Reshaping a minibinder against a LuxR-family response regulator

Our target is a LuxR-family two-component transcriptional regulator from Alphaproteobacteria, with this sequence: MGQTAYSIILVDDHDVVRQGIKMLLENHGSFDVVAECADGGAGLEKAKQLVPDIILLDISMPDVTGIEILEEVRRWCPETRIAILTGLTSRKLLAQAWENGVDGIFLKTSNSRDLAHELKLVCEGNRRLPPEVAELLDEEKGQEKLTQREAQILFAIARGETNATIARRLGISANTVDNHRSNIMRKLGAHSVAELLALALREGLLDSAKQT

Our starting design is a 94-residue minibinder: SPNIEAAAEEIREAQPEFAASEDGAAEKLVRYAVDGDLESILELLKGSDLSWYEALELMAELVDSLRENGFEVTPEQVRGLGQVHIEYYEWRLQ

A model of the two together, with the target as the first chain:
């Protein structure tokens, strides 16, 4: 009684999925979908133009990996709440998003939550985190992060570069590359390059944009 | 020309958990959609273990598979599938 609908931007790369979410939110009655975007860059541009109350992001989309889109939304739209709708495929990305202050994380596999109600709570100023995601984030806190140099080297290994090539390109010794590889292996719990790459893919560590 | 079997095969490939939920699930889904039998689609969803989002993805795959295999899918039909999904969503919350 007296609360107008919250403005929301939907970012998801499938138009039928976006249409279904739009119908669900508008059927609830608390939301006005003011833009629908197929990628994070378009979502950011619309958020700058429209300054919505909330943006709902599917972080499985290619251009929403990493932190950059979240930081840009916060920079340009500091009053806009950020909610992520996602699968449980990248615990590292979820931890990074949470540490960067997203206002809600919601799982695509959950049947026990009314998404529209949860998003309304987010708009009212409550950070929302499902217990199953909270448990995953507690596990991630106990793990060491890859340094920026280690991430560069991991990506080079995924491209098939030798230690010698990596060392030359980065301007460091081969022994230093070996030390970074050992640290990467330890941090990810890998005992072979094949296992390392499988774990890195599972954790979303190779979804980052290529280095400039 | 329209091809139910081809559309059902694409659904089985894209949504194997749904396809395994009962015998002929993908073929039934396509047939019900072609016939406009939205109540039967809802009952098929209730017999699956899909989350609300997975059911929405299934509706999206259904539309894509029908269009790719010679069926015309109108905006009204897409809205009808959206209403089935809302009913499934509400049913799952109970």
């Amino acid at each position: 009684m007296g609360q107008t609908a919250y403005s929301i931007i939907l970012v998801d790369d499938h138009d039928v999925v976006r249409q279904g979410i739009k119908m669900l939110l508008e059927n609830h009655g608390s939301f006005d979908v003011v833009a629908e975007c197929a990628d994070g860059g378009a979502g950011l541009e619309k958020a700058k133009q429209l300054v919505p109350d909330i943006i709902l992001l599917d972080i499985s989309m290619p251009d929403v990996t990493g932190i950059e889109i979240l930081e840009e939304v916060r920079r340009w739209c500091p009053e806009t709440r950020i909610a992520i709708l996602t699968g449980l495929t990248s615990r590292k990305l979820l931890a990074q998003a949470w540490e960067n202050g997203v206002d809600g994380i919601f799982l695509k596999t959950s049947n026990s939550r009314d998404l529209a109600h949860e998003l309304k709570l987010v708009c009212e100023g409550n950070r929302r985190l499902p217990p199953e995601v909270a448990e995953l984030l507690d596990e991630e806190k106990g793990q060491e992060k890859l340094t920026q140099r280690e991430a560069q080297i991991l990506f080079a290994i995924a491209r098939g570069e030798t230690n010698a090539t990596i060392a030359r390109r980065l301007g460091i010794s081969a022994n230093t590359v070996d030390n970074h590889r050992s640290n990467i292996m330890r941090k990810l719990g890998a005992h072979s390059v094949a296992e390392l790459l499988a774990l890195a893919l599972r954790e979303g560590l190779l979804d980052s944009a290529k280095q400039t | 020309s329209p091809n139910i079997e081809a559309a059902a095969e694409e659904i089985r490939e894209a949504q194997p958990e749904f396809a395994a939920s009962e015998d002929g699930a993908a073929e039934k889904l396509v047939r019900y959609a072609v016939d406009g039998d939205l109540e039967s689609i809802l009952e098929l969803l209730k017999g699956s273990d899909l989350s609300w989002y997975e059911a929405l993805e299934l509706m999206a795959e259904l539309v894509d598979s029908l269009r790719e295999n010679g069926f015309e899918v109108t905006p009204e039909q897409v809205r009808g599938l959206g209403q089935v999904h809302i009913e499934y969503y509400e049913w799952r919350l109970q």

The site has a largely nonpolar middle, formed by the target's Val16, Val17, Gly20, Met23, Leu24 and Leu85. His14 and Asp15 lie at one edge, and a loop from Lys108 to Asp114 at the other. The binder faces this surface with its fifth and sixth helices. Every structure here comes from a model, and every effect on binding is predicted from those modelled interfaces, without measurement. Each mutant is compared with the best design so far, which we call the parent.

We begin with p.Tyr53Met and p.Tyr89Trp. Tyr53, on helix five, hydrogen-bonds to the target's Asp12 and rests against Val17, Leu85 and Lys108. Tyr89, on helix six, lies against the target's Leu24 and hydrogen-bonds to Asp114 and the Leu115 backbone. Once these mutations are made, the predicted interaction is severely undermined, and no reliable pose emerges. Both tyrosine hydroxyls are gone, which may cost anchoring on both helices.

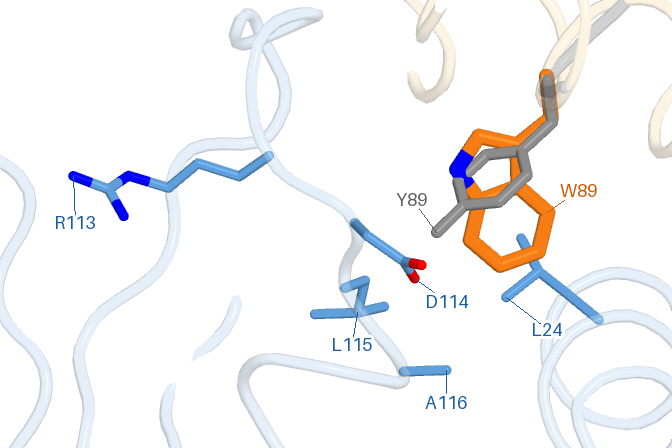
Here p.Tyr89Trp is laid onto the parent's pose near the target's Leu24, Asp114 and Leu115, with the old side chain gray, the new one orange and target residues blue. The close-ups each come from a single predicted structure, whose polar contacts are dashed; the text follows the consensus of the predictions, so the two can differ.

Next come p.Leu56Gln and p.Ala60Glu, on helix five. Leu56 covers the target's Val17 and Gly20, while Ala60 sits against His14 and Val16. The pair is a large predicted loss for binding, with no trustworthy placement of the binder. Burying an amide and a carboxylate against mostly nonpolar surface probably costs too much in lost hydration.

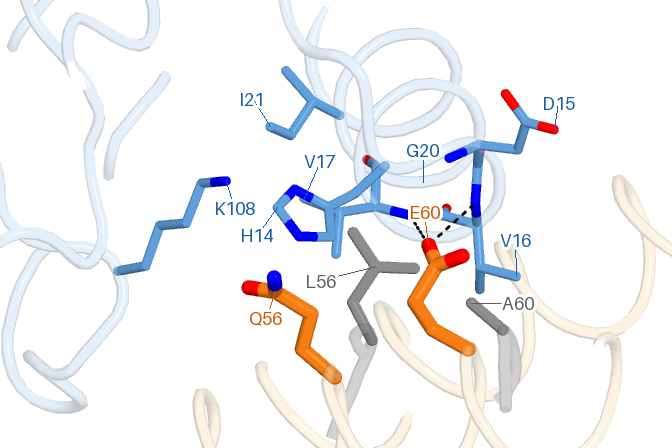
This view shows p.Leu56Gln and p.Ala60Glu with the target's His14, Val16, Val17 and Gly20.

Now take p.Tyr53Ser, p.Leu56Phe and p.Arg79His. The first two alter the binder's contacts around the target's Val17, while Arg79, on helix six, only grazes the target's Met23. When they are introduced, the modelled complex is far weaker and its arrangement uncertain. Serine may leave a hollow, and phenylalanine may crowd the neighboring site.

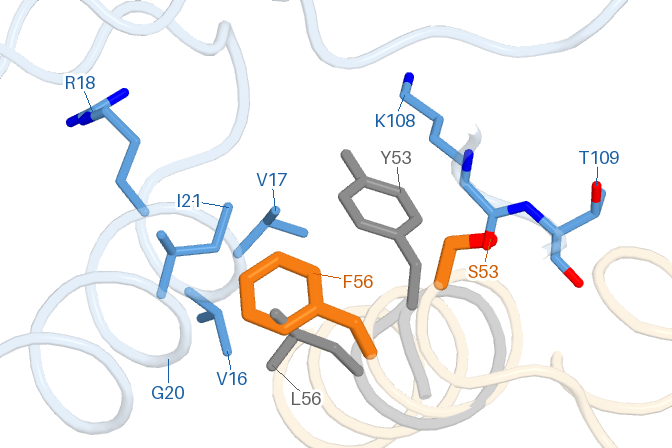
Laid onto the parent's pose, p.Tyr53Ser and p.Leu56Phe appear beside the target's Val17, Gly20 and Lys108.

Further along helix five we have p.Val63Ile and p.Asp64Asn. Val63 touches the target's Val16, and Asp64 hydrogen-bonds to its His14. For this mutant, the interface is predicted to bind worse. Ile63 hardly reaches Val16, Asn64 makes no lasting contact, and the binder's Ala60 leaves His14, although its Tyr53 gains a hydrogen bond to the target's Lys108. Even conservative substitutions appear to loosen this edge.

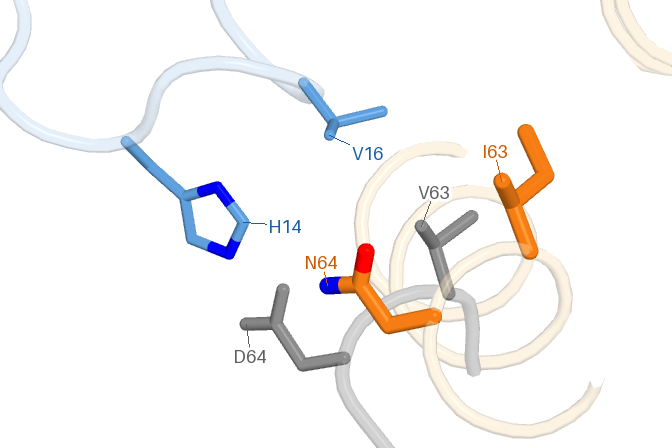
The mutations p.Val63Ile and p.Asp64Asn are shown with the target's His14 and Val16.

Consider p.Trp52Ser, p.Tyr53Glu and p.Glu57Ile. Trp52 nestles against the target's Leu24, Leu85 and Leu115 and hydrogen-bonds to Ser110 and Asn111. Tyr53 shares the Leu85 contact, and Glu57 brushes the target's Val17. In the model, these mutations seem to diminish affinity sharply, leaving no dependable pose. Removing two adjacent aromatic rings likely strips away much of the buried surface.

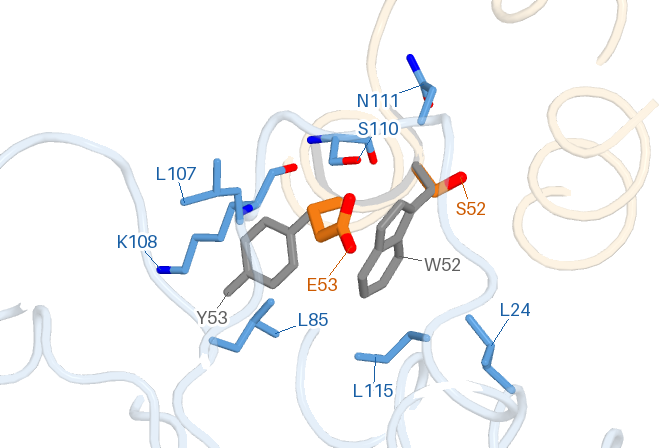
Here p.Trp52Ser and p.Tyr53Glu are overlaid on the parent's pose, near the target's Leu24, Leu85, Lys108 and Leu115.

We turn to p.Ser51His and p.Ala60Gln. Ser51, in the loop before helix five, touches the target's Thr109 and hydrogen-bonds to the Lys108 backbone. Ala60 sits by the target's His14 and Val16. Once both are changed, the computed interaction is undermined. Yet His51 bonds to the target's backbone from Lys108 to Ser110, Gln60 does so from Asp15 to Val17, and the binder's Arg67 gains a salt bridge to Asp15. The price may lie elsewhere: the binder's Asp64 loses His14 and approaches the like-charged Asp15, while Trp52 loses its bond to the target's Asn111. Added contacts need not improve a design.

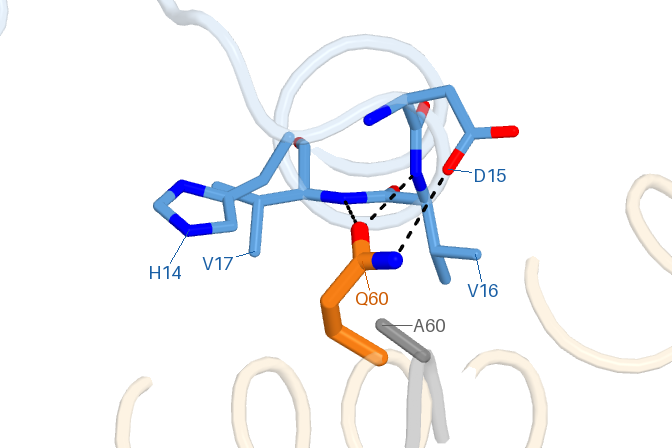
This close-up shows p.Ala60Gln beside the target's His14, Asp15, Val16 and Val17.

Another mutant combines p.Ser51Ala, p.Tyr53Asn and p.Gly82Asp. Ser51 and Tyr53 both meet the target's Lys108, and Gly82, on helix six, lies just within reach of its Met23. This combination is a heavy predicted loss for binding, and the pose is unresolved. Losing the ring at 53 could explain it, as could placing a charge near Met23.

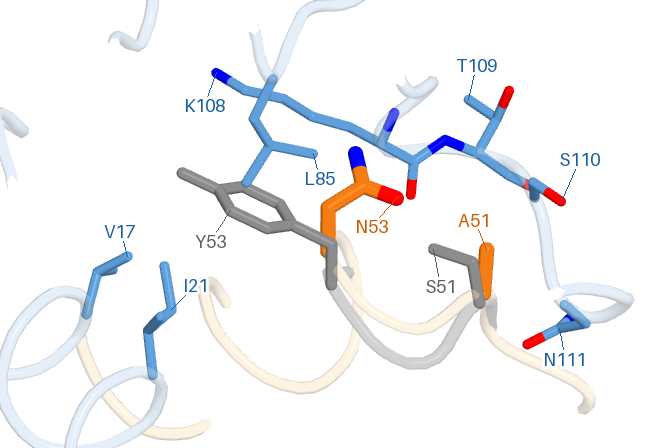
On the parent's pose, p.Ser51Ala and p.Tyr53Asn are drawn with the target's Leu85, Lys108 and Thr109.

On helix six, we try p.Gln83His and p.Tyr89His. Gln83 skims the target's Met23, and Tyr89 links its Leu24, Asp114 and Leu115. When these mutations are introduced, the complex is predicted to be weaker. His83 settles against Met23 and His89 keeps Leu24, but the hydrogen bonds to Asp114 and Leu115 disappear, as does the packing of the binder's Arg92 on the target's Asn111. Histidine is probably too short to reach tyrosine's partners.

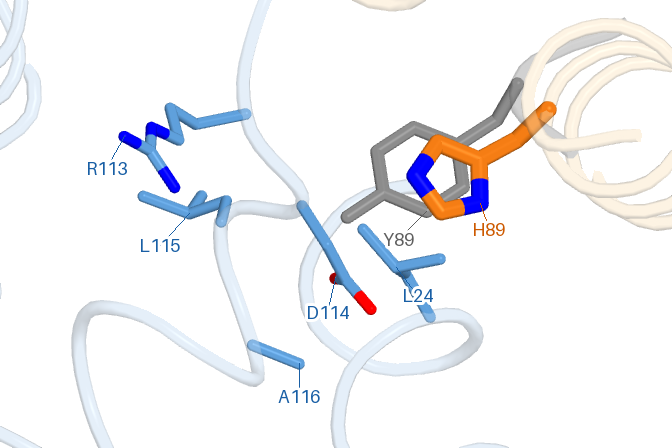
The mutation p.Tyr89His is shown with the target's Leu24, Asp114 and Leu115.

Now we have p.Tyr53Trp, p.Ile86Ala and p.Tyr89Phe. Both tyrosines hydrogen-bond to the target, and Ile86, on helix six, spans its Met23, Leu24 and Asn27. For this mutant, the modelled interface binds better, so it becomes the parent. The pose shifts. Trp53 lies against the target's Ile21, Leu85, Lys108 and Ser112, hydrogen-bonding to Ser112 and the Lys108 backbone. Ala86 retains only Met23, Phe89 moves to the target's Arg113, and the binder's Ser51 lets go of Lys108 and Thr109. The larger indole may outweigh the lost contacts, though we cannot separate the three mutations.

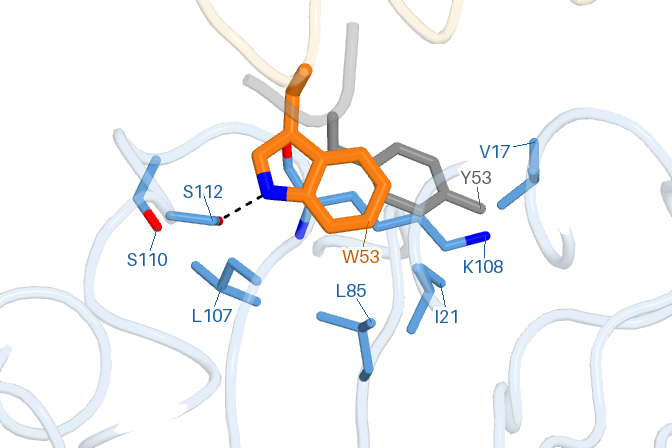
Here we see p.Tyr53Trp among the target's Ile21, Leu85, Lys108 and Ser112.

From this parent come p.Trp53Leu, p.Val78Leu and p.Phe89Lys. Trp53 occupies the site by the target's Leu85, Val78 on helix six touches its Asp15 and Val16, and Phe89 leans on its Arg113. The mutations seem to diminish predicted affinity greatly, with no credible pose. Leucine lacks the indole's breadth and hydrogen-bond donor, and lysine may be repelled by Arg113.

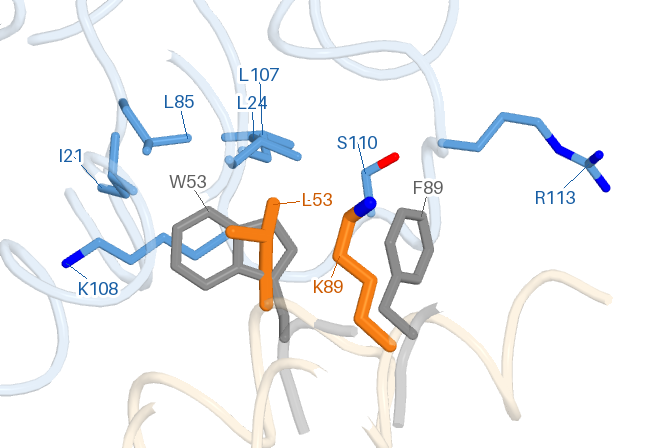
This view shows p.Trp53Leu and p.Phe89Lys with the target's Ile21, Leu85, Lys108 and Arg113.

Next are p.Ala60Ile and p.Arg67Val, on helix five. Ala60 now touches the target's His14 and bonds to it through its own backbone, while Arg67 forms a salt bridge with the target's Asp15. Once these mutations are made, the predicted interaction is badly undermined, and the binder's position is uncertain. Valine cannot keep the salt bridge, and a branched side chain at 60 may obstruct the close approach.

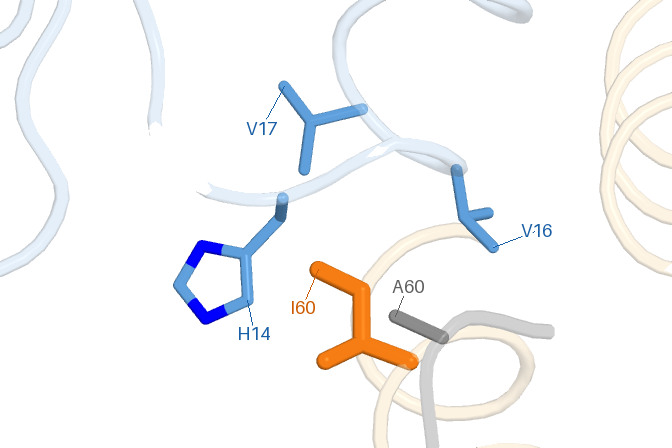
The mutation p.Ala60Ile appears beside the target's His14, Val16 and Val17.

We then pair p.Trp53Tyr with p.Leu56Ile. Trp53 bonds to the target's Lys108 and Ser112, and Leu56 now covers its Val16, Val17 and Gly20. The pair is a major computed loss for binding, without a convincing pose. Tyrosine served in the starting design, but may not suit the shifted arrangement. Isoleucine, branching closer to the backbone, may also fit poorly.

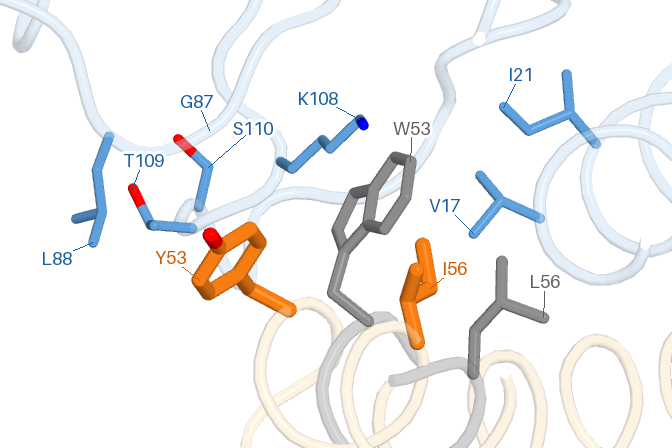
Here p.Trp53Tyr and p.Leu56Ile are shown with the target's Val17, Ile21 and Lys108.

Another mutant joins p.Trp53Tyr, in the site by the target's Leu85, with p.Met59Trp, where methionine on helix five rests on the target's Val16. When these are introduced, the predicted complex is much weaker, again lacking a reliable pose. The shared reversion suggests that this parent depends on Trp53, although a bulky ring at 59 could be disruptive by itself.

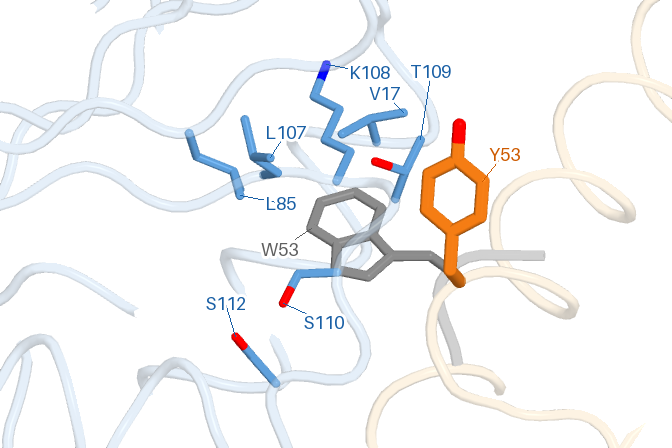
This close-up places p.Trp53Tyr near the target's Leu85, Lys108 and Ser112.

Consider p.Asp64Leu and p.Gly82Phe. Asp64 touches and hydrogen-bonds to the target's His14, and Gly82 lightly contacts its Gln19 and Met23. For this mutant, the interface is expected to bind far worse, and no clear pose is found. Leucine's side chain cannot hydrogen-bond, and phenylalanine may need room that the target's helix does not leave.

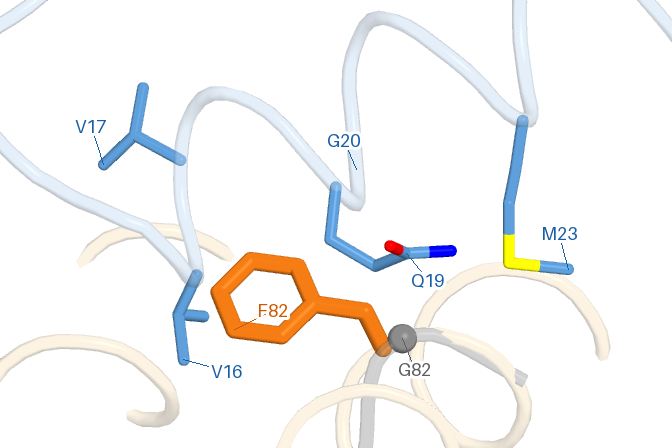
Laid onto the parent's pose, p.Gly82Phe is drawn with the target's Gln19, Gly20 and Met23.

Now take p.His85Phe and p.Phe89Tyr, on helix six. The binder's His85 has no consistent partner, and Phe89 rests on the target's Arg113. These mutations seem to enhance predicted affinity, and the mutant becomes the parent. Phe85 covers the target's Gly20 and Leu24, while Tyr89 recovers Leu24 and its hydrogen bonds to Asp114 and the Leu115 backbone. The binder's Trp52 trades the target's Gly20, Ile21 and Leu24 for Leu115 and a backbone bond at Arg113. Plausibly, one ring fills the flat patch over glycine while the other restores a polar anchor, but their separate contributions are unknown.

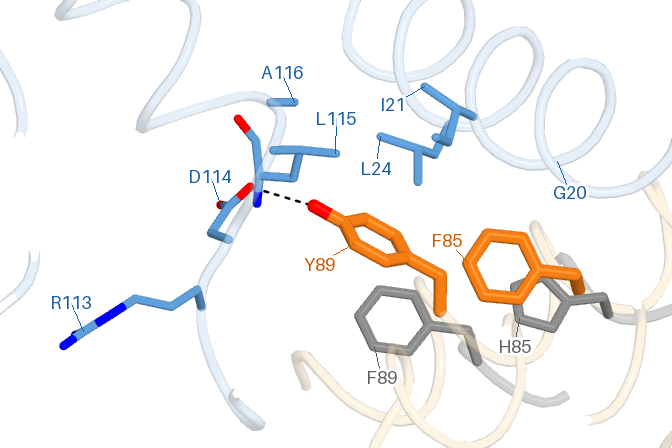
The mutations p.His85Phe and p.Phe89Tyr are shown with the target's Gly20, Leu24, Asp114 and Leu115.

That mutant is the best design overall, with a confidently modelled interface and far better predicted binding than the start. It carries p.Tyr53Trp, p.His85Phe and p.Ile86Ala, with Tyr89 restored: SPNIEAAAEEIREAQPEFAASEDGAAEKLVRYAVDGDLESILELLKGSDLSWWEALELMAELVDSLRENGFEVTPEQVRGLGQVFAEYYEWRLQ

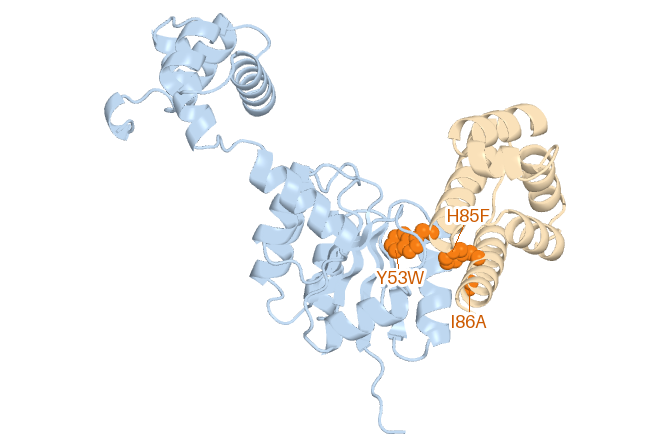
The final complex has the target in pale blue, the binder in pale orange and the side chains that differ from the start as orange spheres.

So what does this target want? Because the mutations came in groups, our conclusions about single positions are inferences. The predictions favor an aromatic core on the binder: Trp52 by the target's Arg113 and Leu115, Trp53 by Leu85 and the Lys108 loop, and Phe85 over Gly20 and Leu24. At binder position 89 they favor tyrosine, which reaches the target's Asp114 and Leu115, although phenylalanine appears in one improved mutant.

Around that core, they favor the binder's Leu56, Met59 and Val63 against the target's Val16, Val17 and Ile21, with small residues at 60, 82 and 86. At the rim, the binder's Asp64, Arg67 and Glu57 pair with the target's His14, Asp15 and Lys108, respectively. The predictions argue against shrinking the aromatic anchors, burying polar groups on the nonpolar middle, adding bulk at 60 or 82, and giving up the polar partners of His14 and Asp15.